# Interface edits in a minibinder against a bacterial four-helix bundle protein

The starting design was a 65-residue, three-helix minibinder, modelled against a bacterial four-helix bundle protein.

Target sequence: MTLPNTPEAKVIRNQITKSGTSVEANYREGNRARSKADFKNKIKICESEASETQYWLEVIVEANWLSREKVKPEHGECSELRAIFTSIGKKF

Starting design: QPPFSLIFRLRMRARLADMALSLAEAGVPFDEIGEIMDRKNERVDRAESREEADALLDRYERELQ

Backbone model:
Amino acid sequence: MTLPNTPEAKVIRNQITKSGTSVEANYREGNRARSKADFKNKIKICESEASETQYWLEVIVEANWLSREKVKPEHGECSELRAIFTSIGKKF
Amino acid sequence: QPPFSLIFRLRMRARLADMALSLAEAGVPFDEIGEIMDRKNERVDRAESREEADALLDRYERELQ
């Protein structure tokens, strides 16, 4: 997925990278949980960061940098990962 | 041809997190869960296609049933 090489697009690309890598980092910390409560807390952060990632994808479409069709696959992946994290949080 | 997108990889992590919860509910000690998940993450990261990664996760999920 390729964005324009402008300052505005660079900000959004950086935000997606930041929130996406935060999902990974908190998932990894969850793997080191010592209790279900600790694990749940890390997964809640993952859910929040995944939601932020999806928001930035929506901004890309609203800004007309990419068409909805080009963003739809990644937006769909975000929806699925968010749904899984939500489900895990509800099981506590 | 490209490796997995960041977001696709994160969806795989979410599926693995659900399995980690299932192991915890089954009474597996958390230190064992961490080692199990480390091995599964490494295997998924070596997958050469989205289809291979999905097949791995599908198999792992069936093994918990």

The binder's first helix lay along the target helices, with Ile7 near target Cys78, Ala14 against target Leu81, Ile84 and Phe85, and Leu21 reaching target Phe39 and Phe92. Its second helix met the stretch from target Tyr27 to Lys36, and its third supplied a salt bridge from Arg50 to target Glu77.

All structures and changes in binding were predicted by computation, and none was confirmed by measurement. Each design was compared with its parent, the best design up to that point. Edited positions always belong to the binder.

## Leu10Met and Phe30Thr

The model suggested that Leu10Met with Phe30Thr left affinity far lower than before. In the first helix, Leu10 had rested against target Gly20, Val23 and Glu24, while Phe30 in the second had covered target Ala33 through Lys36. The edited binder could not be placed reliably, so its contacts offered no explanation.

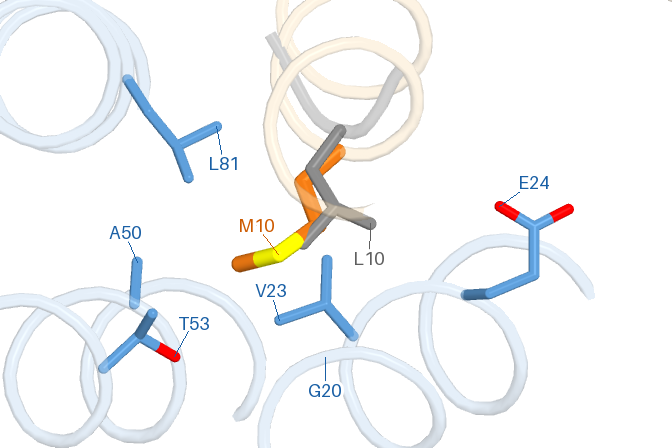
Leu10Met near target Gly20, Val23 and Glu24, with the old side chain in gray, the new one in orange and target residues in blue. Only one of the repeated predictions is pictured each time, with dashes for its possible hydrogen bonds; the discussion ignores those that don't recur across predictions.

## Asp18Val and Leu21Glu

Relative to the parent, Asp18Val with Leu21Glu sharply lowered predicted affinity. In the first helix, Val18 kept aspartate's contact with target Ile88 but lost its salt bridge to target Lys91. Glu21 gave up leucine's contacts with target Phe39 and Phe92. A carboxylate probably suited this aromatic patch poorly, although neither edit was tested alone.

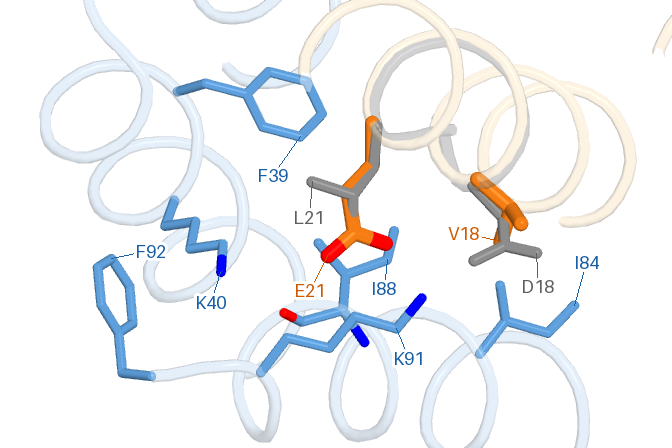
Leu21Glu and Asp18Val beside target Phe39, Ile88, Lys91 and Phe92.

## Ile7Glu and Leu10Tyr

Bearing Ile7Glu and Leu10Tyr, the binder was predicted to bind far less strongly. Ile7, early in the first helix, had touched target Thr53, Glu74, Glu77 and Cys78. No dependable arrangement emerged for the new complex. An added negative charge beside two glutamates may have been repelled, and tyrosine may have crowded the site at target Gly20.

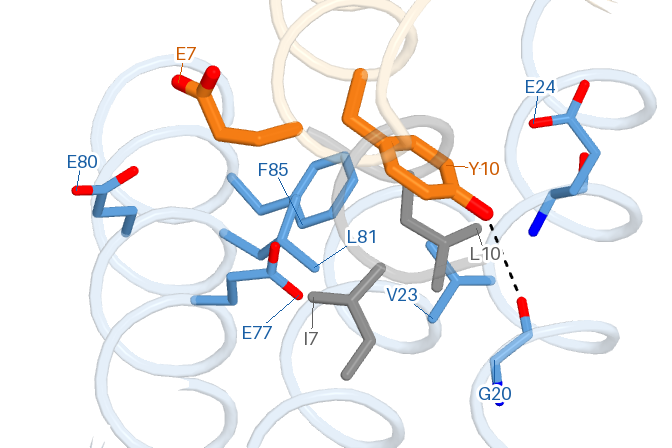
Leu10Tyr and Ile7Glu with target Gly20, Val23, Glu24 and Glu77.

## Ile7Phe and Asp18Trp

The design carrying Ile7Phe and Asp18Trp had much weaker modelled binding than the parent. Both rings reached further, Phe7 adding target Leu57 and Trp18 adding target Ser87. However, the salt bridge to target Lys91 disappeared, as did the hydrogen bond from binder Ser5 to target Glu74, and binder Arg11 lost packing contacts. The extra bulk may have unseated the helix.

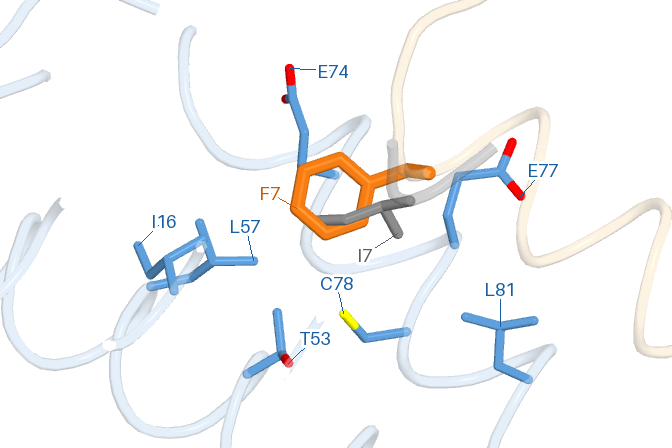
Ile7Phe among target Thr53, Leu57, Glu74, Glu77 and Cys78.

## Asp18Tyr and Leu21Ser

When Asp18Tyr and Leu21Ser were introduced, predicted affinity rose, and this design became the parent. Tyr18 gave up the salt bridge but lay against target Ile84, Ile88 and Lys91, while the smaller Ser21 retained all of leucine's neighbours. Elsewhere, binder Glu25 formed a salt bridge with target Lys91, and a backbone hydrogen bond joined binder Gly34 and target Arg32. Covering the isoleucines with a ring plausibly helped, but the gain could be assigned only to the pair.

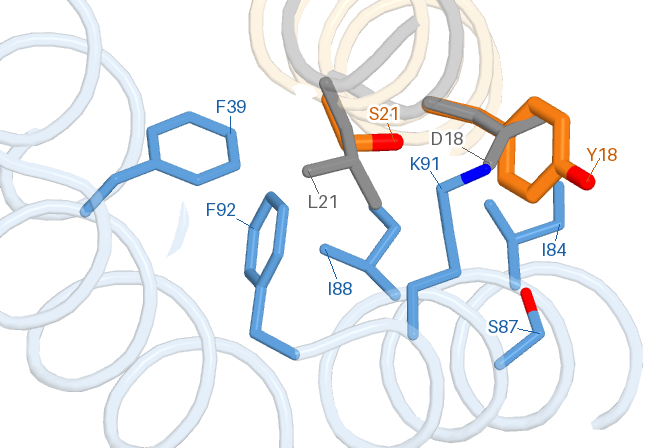
Leu21Ser and Asp18Tyr with target Phe39, Ile84, Ile88, Lys91 and Phe92.

## Ile7Leu and Leu10Lys

The model placed affinity far below the new parent's after Ile7Leu and Leu10Lys. Leu7 kept only target Glu74 and Cys78 as neighbours. Lys10 left target Glu24, reached target Leu81 and hydrogen-bonded to target Thr53, while binder Ala14 lost target Leu81. Burying a charge in this largely nonpolar site may have cost more than the hydrogen bond returned.

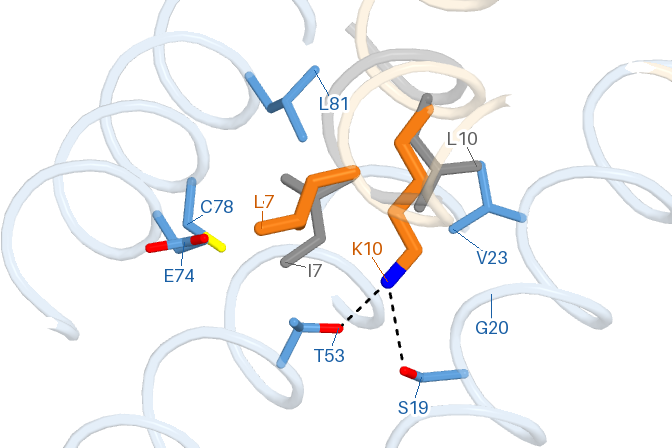
Leu10Lys and Ile7Leu near target Gly20, Val23, Thr53, Cys78 and Leu81.

## Phe8Asn and Glu25Val

Phe8Asn with Glu25Val kept computed affinity at about the parent's level, and the pair was not retained. In the first helix, Phe8 had only grazed target Glu77, whereas Asn8 hydrogen-bonded to it. Val25 lost the salt bridge to target Lys91 but reached target Phe92, and binder Ser21 and Ser22 gained hydrogen bonds to that lysine. These exchanges may have balanced out.

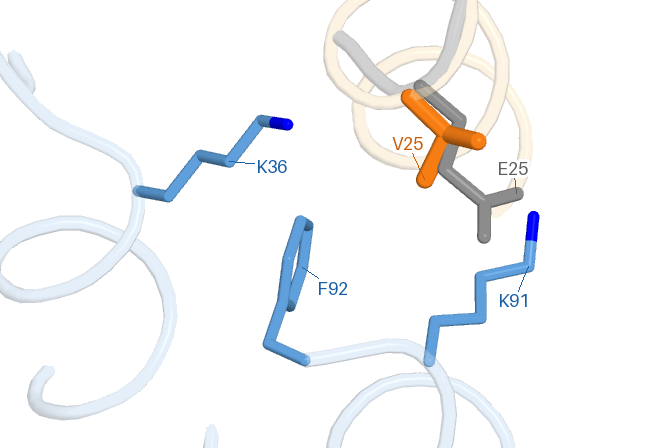
Glu25Val beside target Lys36, Lys91 and Phe92.

## Arg13Lys and Asp58Arg

With Arg13Lys and Asp58Arg, the binder was expected to bind less strongly. Arg13, midway along the first helix, had leaned on target Tyr27 and formed a salt bridge with target Glu24. Lysine lost the bridge yet remained near the like charge of target Arg28. Position 58, in the third helix, made no lasting target contact in either form, making Arg13Lys the likelier cause.

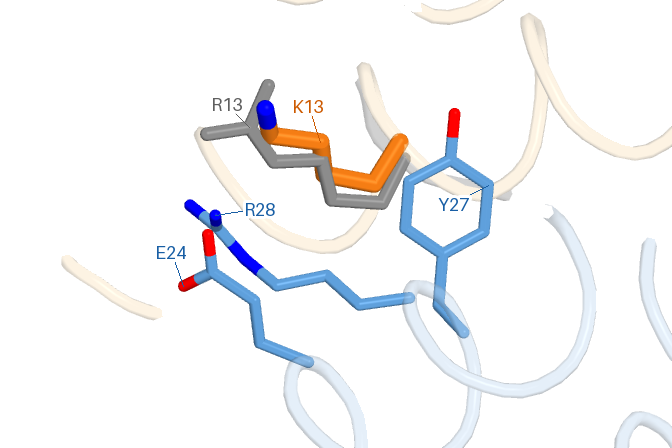
Arg13Lys with target Glu24, Tyr27 and Arg28.

## Ala17His and Glu25Asp

For the design combining Ala17His and Glu25Asp, predicted binding was far weaker than the parent's. Ala17 in the first helix had sat against target Tyr27, and Glu25 had paired with target Lys91. Histidine may have been too large for the alanine's site, but the new complex was too uncertain to show this.

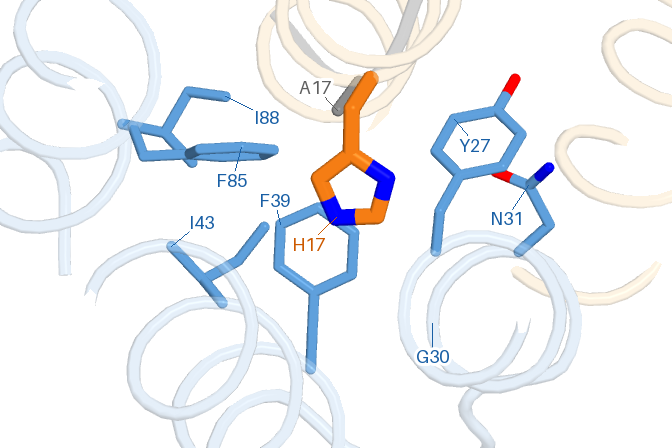
Ala17His among target Tyr27, Asn31, Phe39, Ile43 and Phe85.

## Arg11Leu

When Arg11Leu was introduced alone, computed affinity rose, and the edit was carried forward into a new parent. Arg11 in the first helix had lain across target Glu77, Glu80 and Leu81, forming a salt bridge with the first of these. Leucine kept the same neighbours without the bridge. The site apparently valued nonpolar contact above an ion pair, perhaps because leucine sheds water more readily and loses less flexibility on binding.

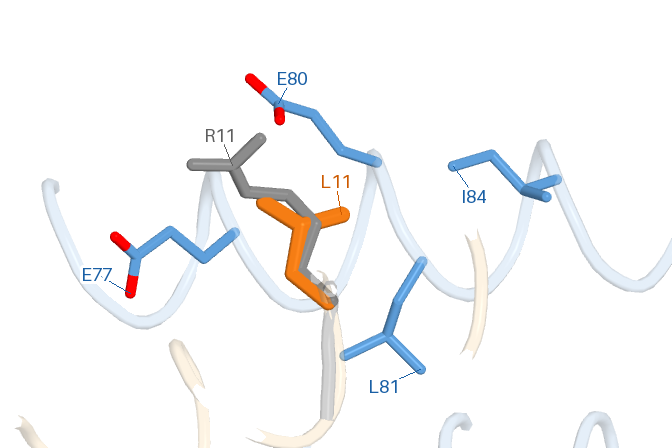
Arg11Leu against target Glu77, Glu80, Leu81 and Ile84.

## Phe30Leu

The model suggested that Phe30Leu left affinity about where it was, and the parent was kept. Phe30 had spanned target Ala33 through Lys36 and reached target Phe39, whereas leucine touched only Arg34 and Ser35 in the target loop. A backbone hydrogen bond appeared between binder Ala24 and target Lys36. The ring's wider coverage therefore seemed dispensable.

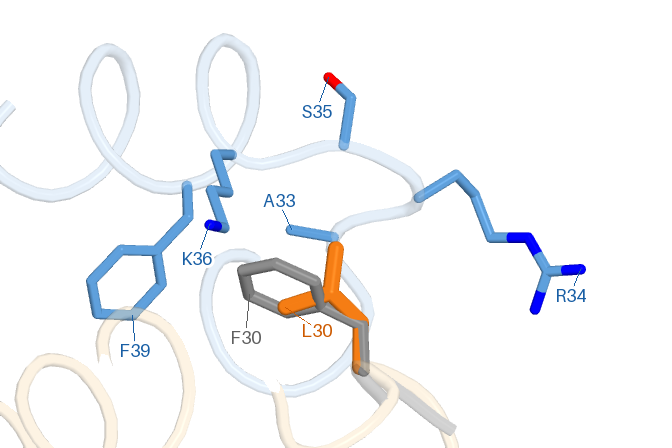
Phe30Leu beside target Ala33, Arg34, Ser35, Lys36 and Phe39.

## Glu42Asp

With the parent as the baseline, Glu42Asp kept predicted affinity essentially level and was not adopted. Neither side chain at this second-helix position engaged the target steadily, so shortening it while preserving its charge presumably mattered little.

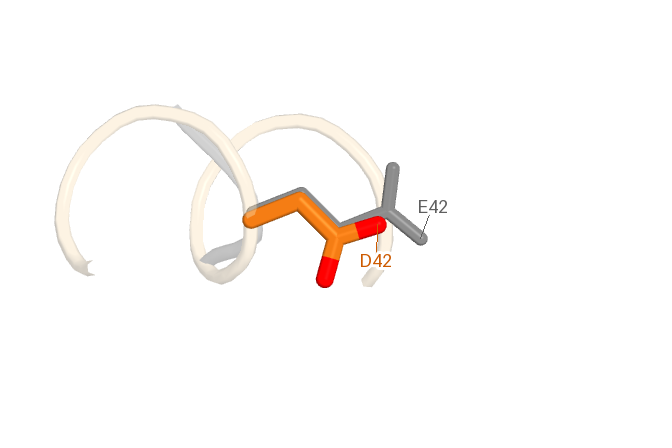
Glu42Asp, with no target residue close enough to be drawn.

## Ile7Thr and Met37Leu

Bearing Ile7Thr and Met37Leu, the binder had roughly unchanged modelled affinity, and the parent stood. Thr7 lost the contacts with target Thr53 and Leu57 that isoleucine made in this parent, but hydrogen-bonded to target Glu77, possibly in compensation. In the second helix, Leu37 touched target Asn31 as methionine had.

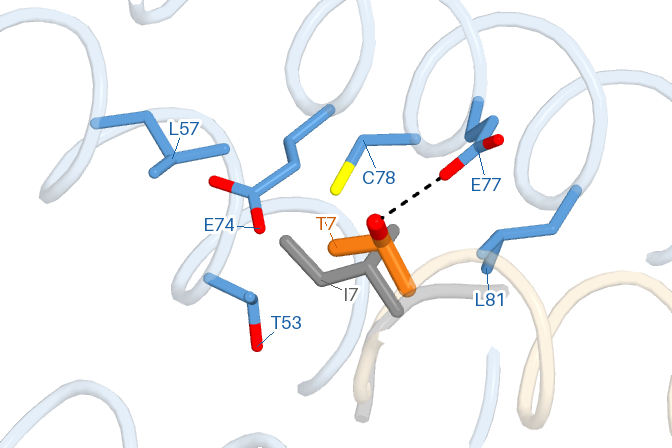
Ile7Thr near target Thr53, Leu57, Glu74, Glu77 and Cys78.

## Ala24Ile and Asn41Ser

The design with Ala24Ile and Asn41Ser was computed to bind on a par with the parent and did not replace it. In the first helix, Ala24 had touched only target Phe92, and isoleucine added target Lys36 and Phe39. In the second, Ser41 preserved asparagine's hydrogen bond to target Tyr27 but not its packing. The effects may have cancelled, or both may have been small.

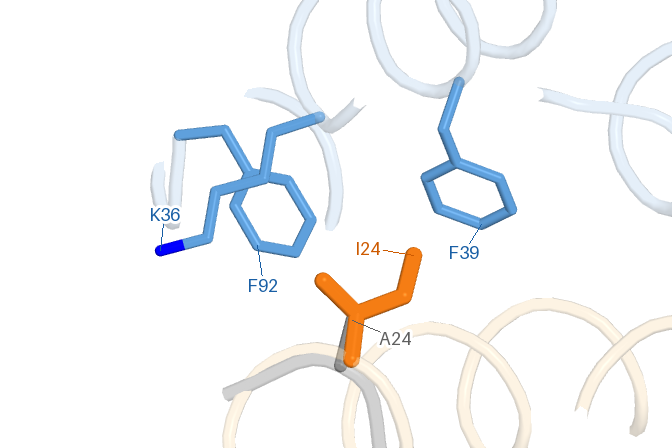
Ala24Ile with target Lys36, Phe39 and Phe92.

## Arg13His

When Arg13His was introduced, predicted affinity fell. Histidine still touched target Glu24 and Tyr27 and avoided the like-charge encounter with target Arg28, but it formed no salt bridge. As in the lysine design, binder Ala14 lost target Leu81 and binder Gly34 lost its bond to target Arg32. Together, the two designs suggested that arginine's reach to the glutamate helped to seat the binder.

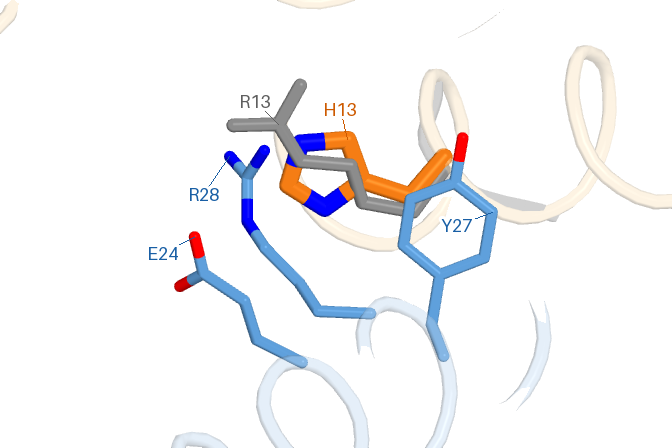
Arg13His beside target Glu24, Tyr27 and Arg28.

## Ile7Thr and Ala14Gly

According to the model, Ile7Thr with Ala14Gly left affinity much as before, and neither edit was kept. Thr7 again exchanged packing for a hydrogen bond to target Glu77. Without alanine's methyl group, Gly14 only brushed target Leu81, Ile84, Phe85 and Ile88. New contacts from binder Leu6 to target Ile16 and from binder Leu10 to target Leu81 may have made up the difference.

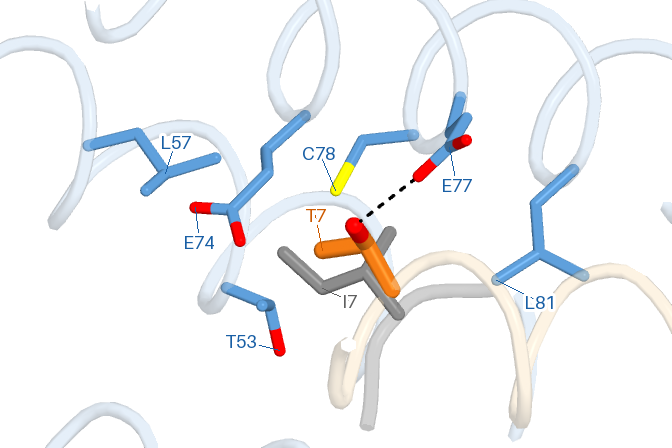
Ile7Thr among target Thr53, Glu74, Glu77, Cys78 and Leu81.

## Arg15Phe and Tyr18Phe

Compared with the parent, Arg15Phe with Tyr18Phe greatly lowered predicted affinity. In the first helix, Phe15 settled against target Ile84, which arginine had scarcely reached, and Phe18 kept tyrosine's neighbours. These local contacts did not explain the drop. Further away, binder Arg9 lost a salt bridge to target Glu24 and binder Gly34 its bond to target Arg32, hinting at a shift in seating.

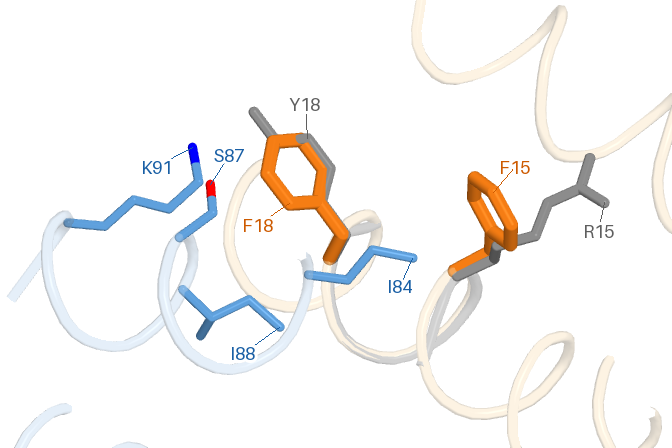
Tyr18Phe and Arg15Phe near target Ile84, Ser87, Ile88 and Lys91.

## Arg11Leu, Asp18Tyr and Leu21Ser together

The best design overall carried Arg11Leu, Asp18Tyr and Leu21Ser. It was predicted to bind far more strongly than the starting design, through a confidently modelled interface.

Final design: QPPFSLIFRLLMRARLAYMASSLAEAGVPFDEIGEIMDRKNERVDRAESREEADALLDRYERELQ

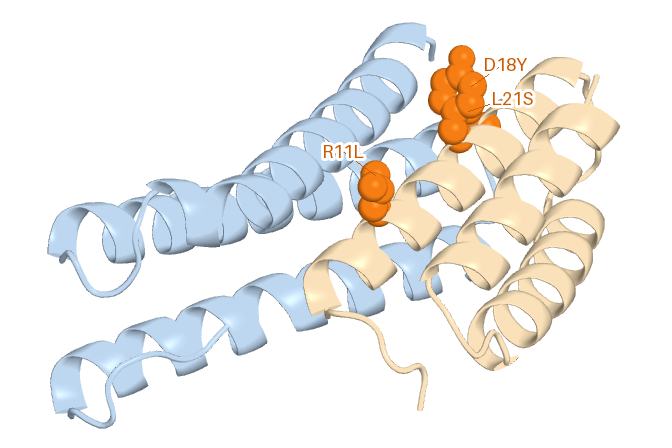
The final complex, with the target in pale blue, the binder in pale orange and the side chains from Arg11Leu, Asp18Tyr and Leu21Ser as orange spheres.

The predictions favoured a first helix that presented fitted nonpolar side chains to the target: Leu10 over target Gly20 and Val23, Leu11 against target Leu81, and Tyr18, accompanied by a small Ser21, across target Ile84 and Ile88. At binder position 13 they preferred arginine, which bridged to target Glu24. Binder Ala17 stayed small beside target Tyr27, and the second helix added polar links to target Tyr27, Arg28 and Arg32. The binder tolerated Leu30 and Asp42 singly, and Thr7, Asn8, Gly14, Ile24, Val25, Leu37 and Ser41 within pairs, without gain.

The predictions argued against replacing binder Leu10 or Arg13, enlarging position 17, placing glutamate at position 7 or 21, and combining Phe7 with Trp18 or Phe15 with Phe18. Except at position 13, these cautions rested wholly on paired edits. Overall, the modelled interface appeared to reward a well-seated first helix more than added bulk.